# Mutating a nanobody against a carboxymuconolactone decarboxylase family protein

The target, a carboxymuconolactone decarboxylase family protein from Bacteroidota: MNNNSLQTFVDEAPEVQKAYAEFIKSLIADKGLDNKTKQLIYIGMKMIADDERAVKMHVLMAKNTGATRDEVKTTVLLGLSVIGMKAVSKYLPLVLESFDEN

The starting nanobody, numbered sequentially along its chain: QVQLQESGGGLVQAGGSLRLSCAASGRTDSLFFMGWFRQAPGKEREFVTAIFYNGEVLNYADSVKGRFTISRDNAKNTAYLQMNSLKPEDTAVYYCAGSLDFFGGGEEDFVYWGQGTQVTVSS

Structure prediction before any mutation:
């Protein structure tokens, strides 16, 4: 979904969008897991959802919170058991390239 | 809808400093990221840095790491770019940008753009 669809959300349903933003902020504030662990989990979940842009962003945030290249690599490799070879044919190079360029 | 207005650009000698400001107005409560991009003459616009609403910096372009610092004051809906140790290659129009997307920090995820402020660094 592109950035124009988010603007439509704000324009057409501002109260719902505000509530959604507050909900997202509460998930970010939850302390059940540290920030690195949350980012690695988001890489995995967004890979399964096939959301390439979100995966790239979470790789960057994971690195900024101290994740290693091996930790990010392993997170993607776990996808082999869930989405099969797409985890390595699409996401492994995408994730490692994103990590190495930042 | 959100409007972004940059200020603080100008002419400065190499080694000098400038502080850019970006004031956001309108429906700012969903601006998950505020960031800075720049475009030098004859070059494509490039990412400089972005900051998440909670104060976490997303990253800095390698060319500015250690010299530039982004900050954000949510009470004023304003982002700042402190630019130190300026070099002639930092000469560019600097654009403030905003993203509504929690998951996106790339250029295509920024939907709000300011008009730009010129920074010129003389040798």
């Amino acid at each position: 979904m592109n950035n124009n669809s988010l603007q439509t959300f704000v324009d057409e349903a501002p109260e719902v969008q505000k509530a959604y933003a507050e909900f997202i902020k509460s998930l970010i504030a939850d302390k059940g897991l540290d920030n690195k662990t949350k980012q690695l989990i988001y890489i995995g979940m967004k890979m399964i959802a096939d959301d390439e842009r979100a995966v790239k962003m979470h790789v960057l945030m994971a690195k900024n919170t101290g994740a290693t290249r091996d930790e990010v690599k392993t997170t993607v490799l776990l996808g082999l058991s869930v989405i099969g070879m797409k985890a390595v044919s699409k996401y492994l190079p995408l994730v490692l390239e994103s990590f190495d360029e930042n | 809808q959100v409007q972004l207005q940059e200020s603080g650009g100008g002419l400065v000698q190499a080694g000098g400093s400038l502080r850019l400001s970006c004031a956001a107005s309108g429906r700012t409560d969903s601006l998950f990221f505020m960031g800075w991009f720049r475009q030098a003459p004859g070059k494509e616009r490039e990412f400089v840095t972005a900051i998440f609403y909670n104060g976490e910096v997303l990253n800095y372009a390698d060319s500015v790491k250690g010299r530039f610092t982004i900050s954000r004051d949510n009470a004023k809906n304003t982002a700042y770019l402190q630019m130190n140790s300026l070099k002639p290659e930092d000469t560019a129009v600097y654009y403030c940008a905003g993203s509504l997307d929690f998951f996106g920090g790339g250029e295509e995820d920024f939907v709000y753009w300011g008009q730009g402020t010129q920074v010129t660094v003389s040798s």

All structures and effects described here were computed, and none was confirmed by experiment.

## F102Y

The starting nanobody served as the first template. Its F102, in CDR3, nestled among target residues I24, I28, Y42 and H58. Changing it to tyrosine left predicted binding about the same, so the template was retained.

Y102 kept those neighbours, reached the target's M61 and hydrogen-bonded to Q39. The new bond may only have repaid the cost of taking a hydroxyl out of water.

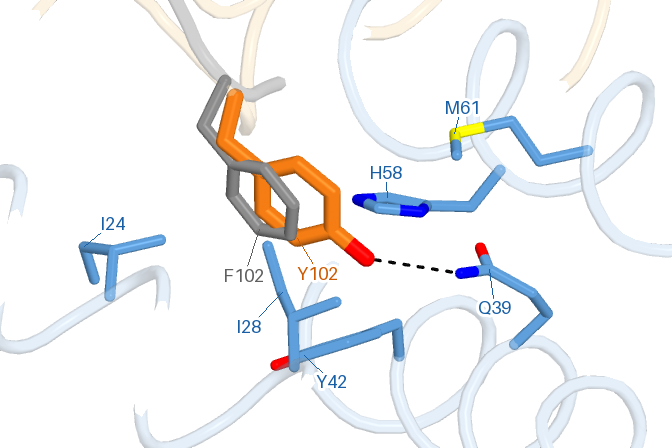
F102Y, with the old side chain in gray, the new one in orange and target residues including Q39, Y42 and H58 in blue. Each close-up shows one of several predicted models, with close polar atoms joined by dashes; the description keeps to bonds found in a majority of the models.

## F32V, F103Y and F110Y

F32 in CDR1 lay against the target's A21, I24 and K25. In CDR3, F103 contacted target Y42, K46 and H58, while F110 grazed N3. With valine at 32 and tyrosine at the other two positions, predicted binding was weaker.

The mutant could not be placed reliably on the target. Losing the ring at 32 was a plausible cause, though either tyrosine could have contributed.

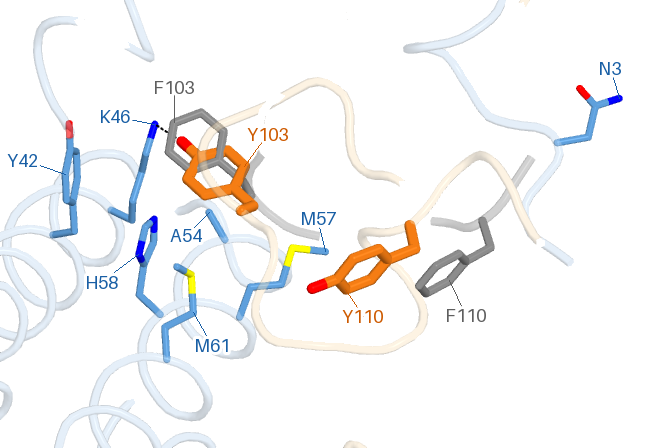
F103Y and F110Y, with target residues including N3, Y42, K46 and H58.

## V57Q, N59V and Y112S

In CDR2, V57 brushed the target's N64, and N59 rested on L60 while hydrogen-bonding to N102. Y112 in CDR3 only just reached target Q7. Mutating all three made no appreciable difference to predicted binding, and none was kept.

Q57 hydrogen-bonded to target Q39 and touched T65, while V59 lay on L60 and M61. The bond from position 59 disappeared, as did one between binder E56 and target N35, so gains and losses may have cancelled.

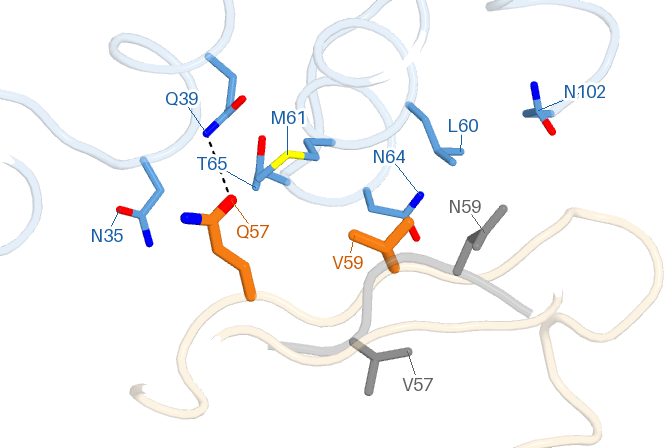
N59V and V57Q, with target residues including Q39, L60, M61 and T65.

## D109T

D109 in CDR3 formed a salt bridge with the target's R53. With threonine there, predicted binding was essentially unchanged, and the template kept its aspartate.

T109 hardly reached R53. Binder E108 also paired with that arginine, which may have made the bridge from 109 dispensable.

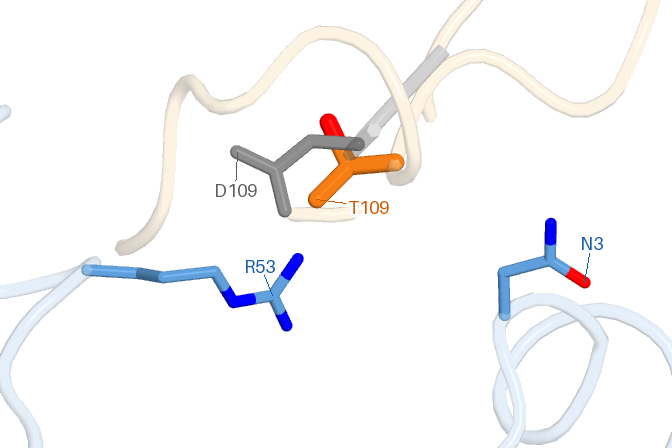
D109T beside target N3 and R53.

## D101F

This mutant put phenylalanine in place of CDR3's D101, which leaned on the target's L6. The mutation was expected to hurt binding.

No dependable binding arrangement emerged. A hydrophobic ring might seem a natural partner for leucine, but its bulk or the loss of charge may have disturbed the loop.

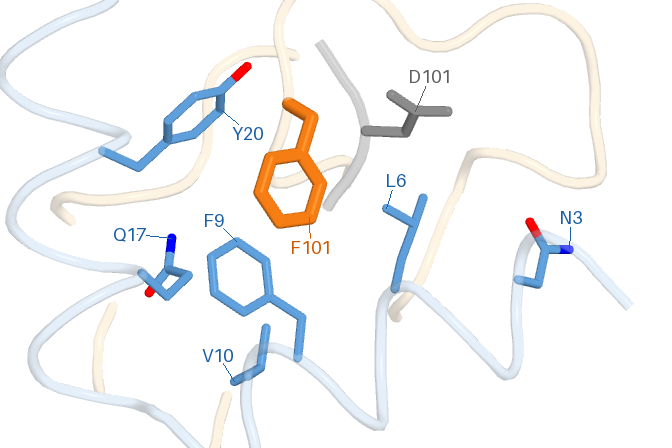
D101F, with target residues including L6, F9, V10 and Y20.

## S30K, L58I and F103Y

S30 in CDR1 hydrogen-bonded to target Q17. L58 in CDR2 touched target L60 and bonded to N64 through its own backbone, and F103 sat against target Y42, K46 and H58. Together, the three mutations reduced predicted binding.

The complex was too uncertain for its contacts to be read. F103Y had now appeared in two weaker mutants, but never alone, so it could not be singled out.

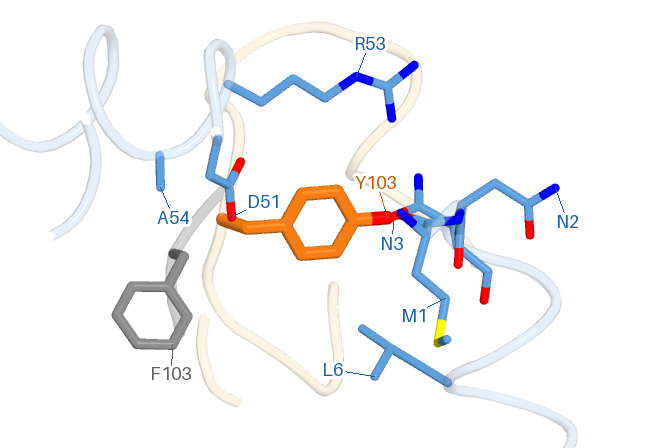
F103Y, with the mutant laid onto the template's pose and target residues including L6, D51, R53 and A54.

## F32T

Threonine replaced the binder's F32, the ring covering target A21, I24 and K25. Predicted binding came out weaker.

The nanobody's position on the target became uncertain, and this time only one residue had changed. A small polar side chain probably could not cover that largely nonpolar stretch of helix.

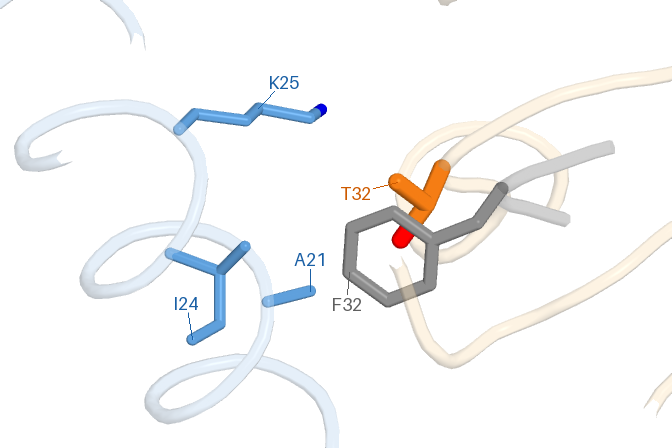
F32T beside target A21, I24 and K25.

## R27G

R27 in CDR1 made only glancing contact with the target's V10 and P14. Cutting it back to glycine was expected neither to help nor to hurt, and arginine stayed in the template.

G27 had no consistent partner on the target, but there had apparently been little to lose.

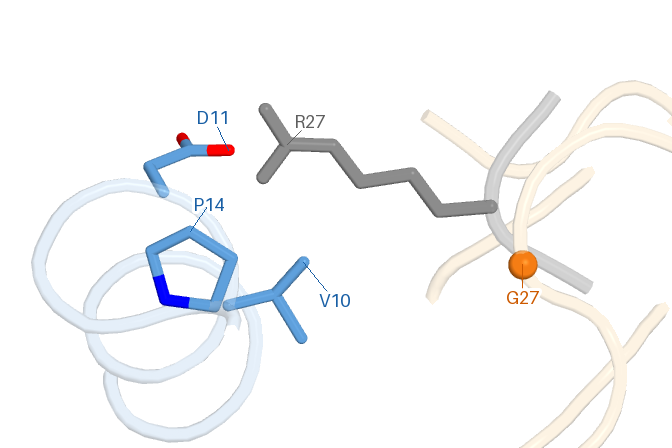
R27G near target V10, D11 and P14.

## Y53W, F102Y and F110Y

Y53 in CDR2 lay on the target's K25 and I28, F102 sat among target I24, I28, Y42 and H58, and F110 skimmed N3. With tryptophan at 53 and tyrosines at 102 and 110, predicted binding improved, and this mutant became the template.

W53 covered the same residues with a larger ring, Y102 hydrogen-bonded to target Q39, and the Y110 backbone bonded to N3. The backbone of binder L31 also gained a bond to target K25. Since F102Y alone had been neutral, the gain probably needed at least one of its companions.

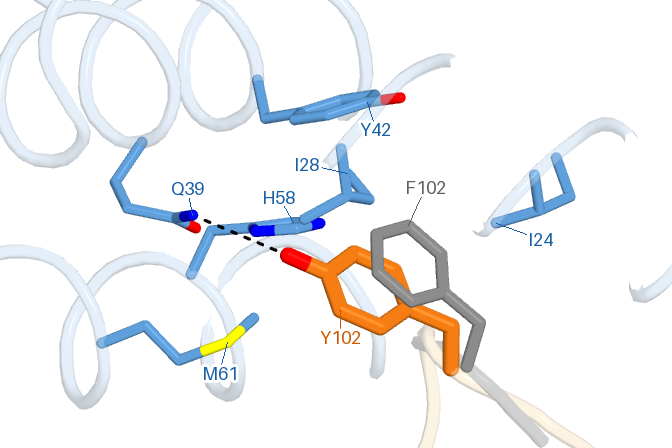
F102Y among target I24, I28, Q39, Y42, H58 and M61.

## F52G

In the new template, CDR2's F52 rested on the target's M57 and M61. Glycine removed its side chain entirely. Predicted binding was stronger, and the mutation was carried forward.

G52 made no lasting target contact. Elsewhere, binder R27 gained a salt bridge to target E15, though it also approached the positive K18. The local contacts did not explain the gain; perhaps removing the ring let the loops settle more comfortably.

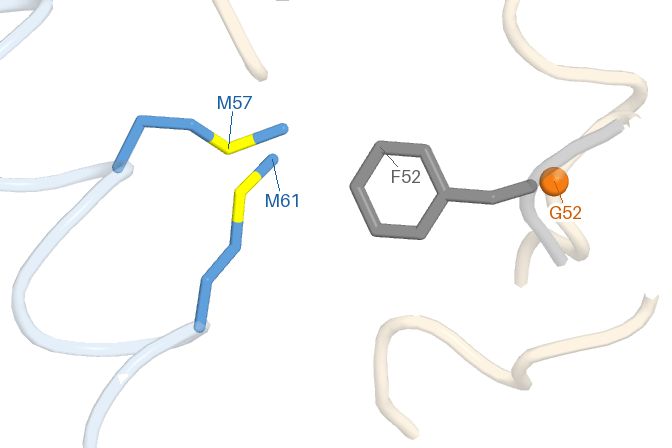
F52G beside target M57 and M61.

## F32V

The binder's F32, still against target A21, I24 and K25, was changed to valine on its own. Predicted binding fell sharply.

The mutant had no well-defined placement on the target. Valine is hydrophobic too, so the result suggested that this position needed the size or flat shape of the ring.

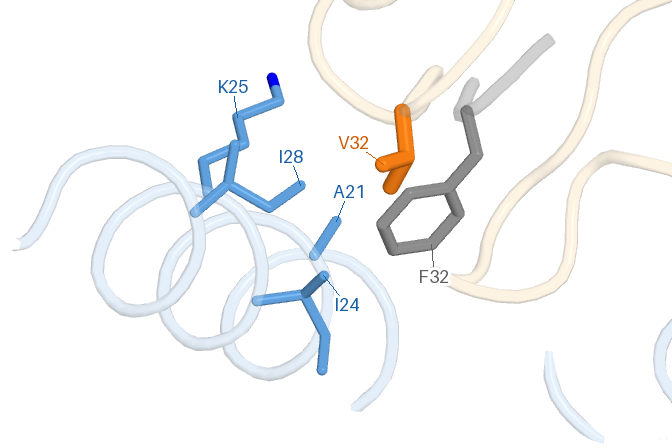
F32V with target A21, I24, K25 and I28.

## L31I, F103E and G106Y

L31 in CDR1 bonded through its backbone to target K25. In CDR3, F103 contacted target I24, Y42, K46 and H58, while G106 had no regular partner. The three mutations together were expected to help, and all entered the template.

I31 preserved the backbone bond. E103 formed a salt bridge with target K46 and a hydrogen bond with H58, and Y106 lay along target R53 and M57, bonding to the R53 backbone. Binder D101 also gained a hydrogen bond to target Y20. An acid plausibly suited the nearby lysine and histidine, and the tyrosine covered additional surface, but their contributions could not be separated.

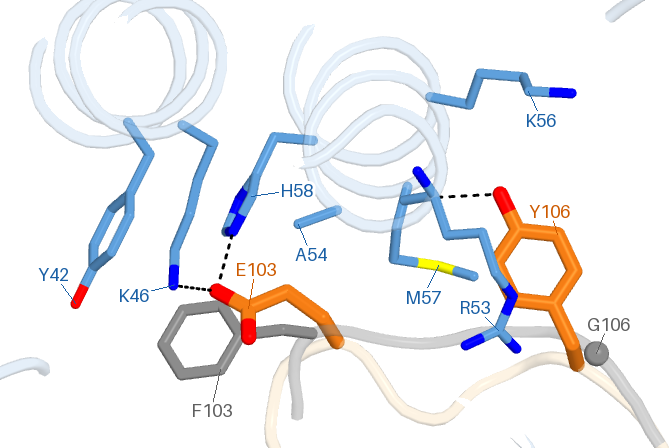
F103E and G106Y, with target residues including K46, R53, M57 and H58.

## F32V

Valine was tried at 32 in the updated template, where the phenylalanine still contacted target A21, I24 and K25. Predicted binding was far weaker.

This time the contacts could be read: V32 touched A21 and I24 but no longer K25. Other binder contacts slipped too, including L58 with target L60 and D101 with target L6. The ring's reach may have helped seat the whole nanobody.

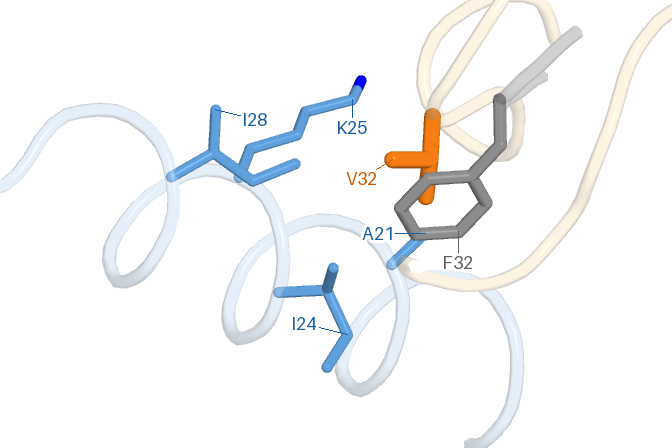
F32V alongside target A21, I24, K25 and I28.

## L58Y

The binder's L58 lay against target M57 and L60, its backbone bonded to N64. A tyrosine here reduced predicted binding.

Y58 kept those contacts, but binder D101 and Y106 lost their hydrogen bonds to target Y20 and R53, and E103 came close to the target's negative D51. The larger ring may have shifted the nanobody at CDR3's expense.

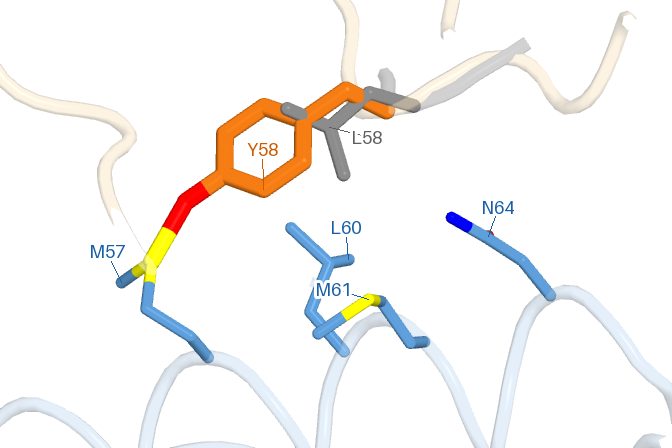
L58Y with target M57, L60, M61 and N64.

## L100V

L100 in CDR3 touched the target's V10 and Q17. Shortening it to valine strengthened predicted binding, and the mutant took over as the template.

V100 kept both partners, added target L6 and bonded to Q17 through its backbone, as did binder S30. The smaller side chain probably let both loops draw closer to the helix.

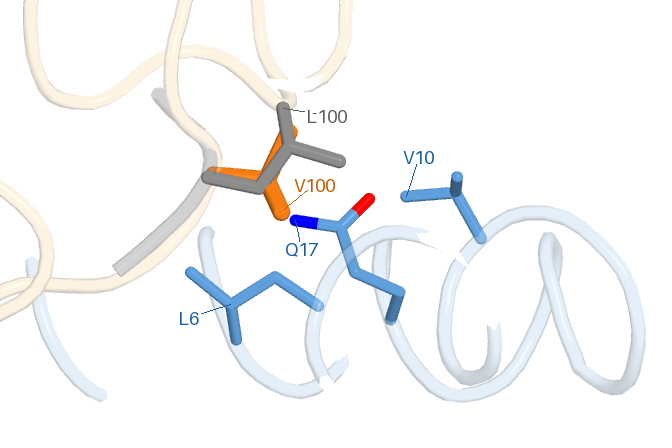
L100V among target L6, V10 and Q17.

## Y110Q

Glutamine replaced CDR3's Y110, whose backbone by now hydrogen-bonded to target N4. This mutation was expected to hurt considerably.

Q110 kept that bond, added one to target S5 and touched R53. In CDR1, however, R27 lost its salt bridge to target E15, and S30 and I31 lost their backbone bonds to Q17 and K25. An aromatic residue at 110 may have supported a loop shape that kept the rest of the interface aligned.

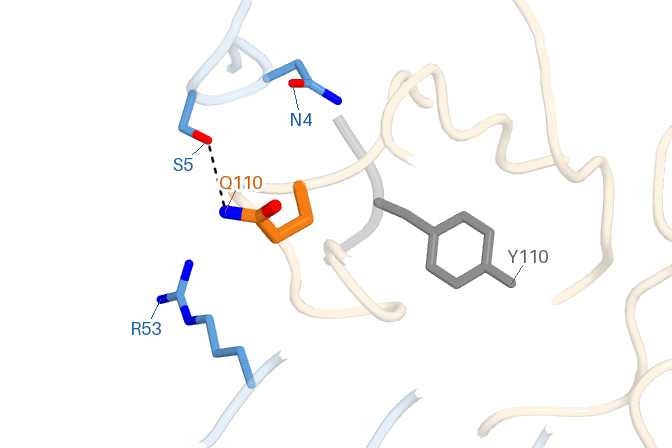
Y110Q, with the template laid onto the mutant's pose, near target N4, S5 and R53.

## G105R

G105 in CDR3 made faint contact with the target's M57. When it became arginine, predicted binding was reduced.

R105 settled against M57, but the salt bridge between binder E103 and target K46 was lost. The added positive charge may have competed for the glutamate, or the loop may have needed glycine's flexibility.

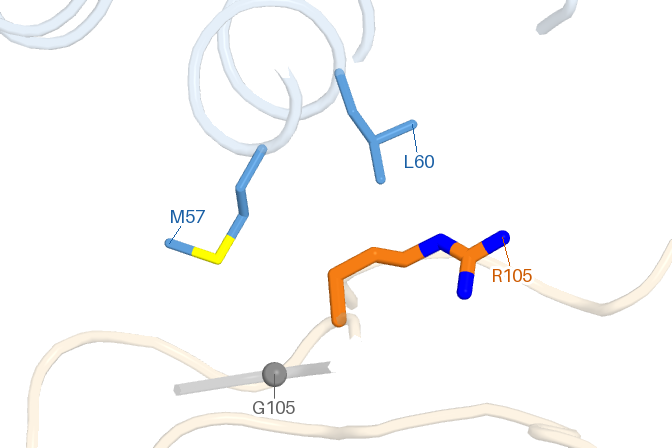
G105R near target M57 and L60.

## R27M

The binder's R27, now in a salt bridge with target E15, was changed to methionine. Predicted binding held about level, and the template stood.

M27 lay across target P14, E15 and K18, and that packing may have made up for the lost charge pair.

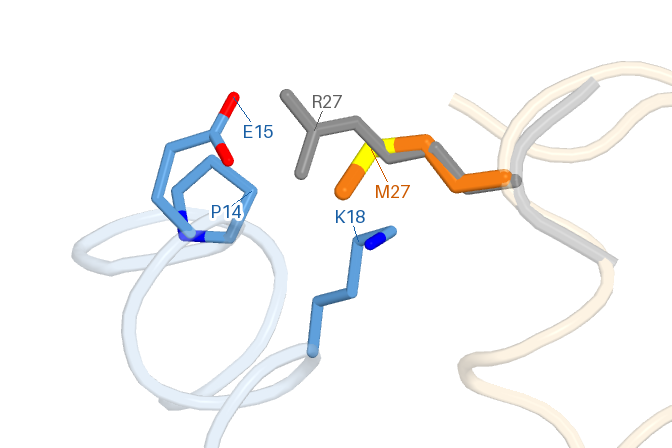
R27M with target P14, E15 and K18.

## The final design and what the target wants

The best design was the template that emerged from L100V. It carried L31I, F52G, Y53W, L100V, F102Y, F103E, G106Y and F110Y. Its interface was modelled with confidence, and its predicted binding was far stronger than the starting nanobody's.

Its sequence: QVQLQESGGGLVQAGGSLRLSCAASGRTDSIFFMGWFRQAPGKEREFVTAIGWNGEVLNYADSVKGRFTISRDNAKNTAYLQMNSLKPEDTAVYYCAGSVDYEGGYEEDYVYWGQGTQVTVSS

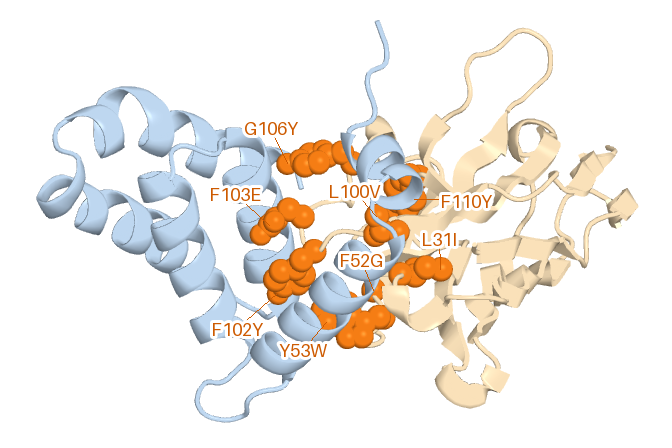
The whole final complex, with the target in pale blue, the binder in pale orange and side chains that differ from the start as orange spheres.

The predictions favored aromatic cover over the target's A21, I24, K25 and I28, supplied by binder F32, W53 and Y102, with the clearest evidence for F32. In CDR3 they favored a combination that included an acid at 103, facing target K46 and H58, and a tyrosine at 106, lying on target R53 and M57. Binder D101 bonded to target Y20, and E108 and D109 paired with R53, although the charge at 109 was dispensable, as was the one at 27.

Elsewhere, smaller side chains were preferred: glycine over phenylalanine at 52, valine over leucine at 100, leucine over tyrosine at 58, and glycine over arginine at 105. The predictions also argued against shrinking F32, putting phenylalanine at 101 or trading the ring at 110 for glutamine. New local contacts were no assurance of stronger predicted binding when bonds elsewhere in the interface gave way.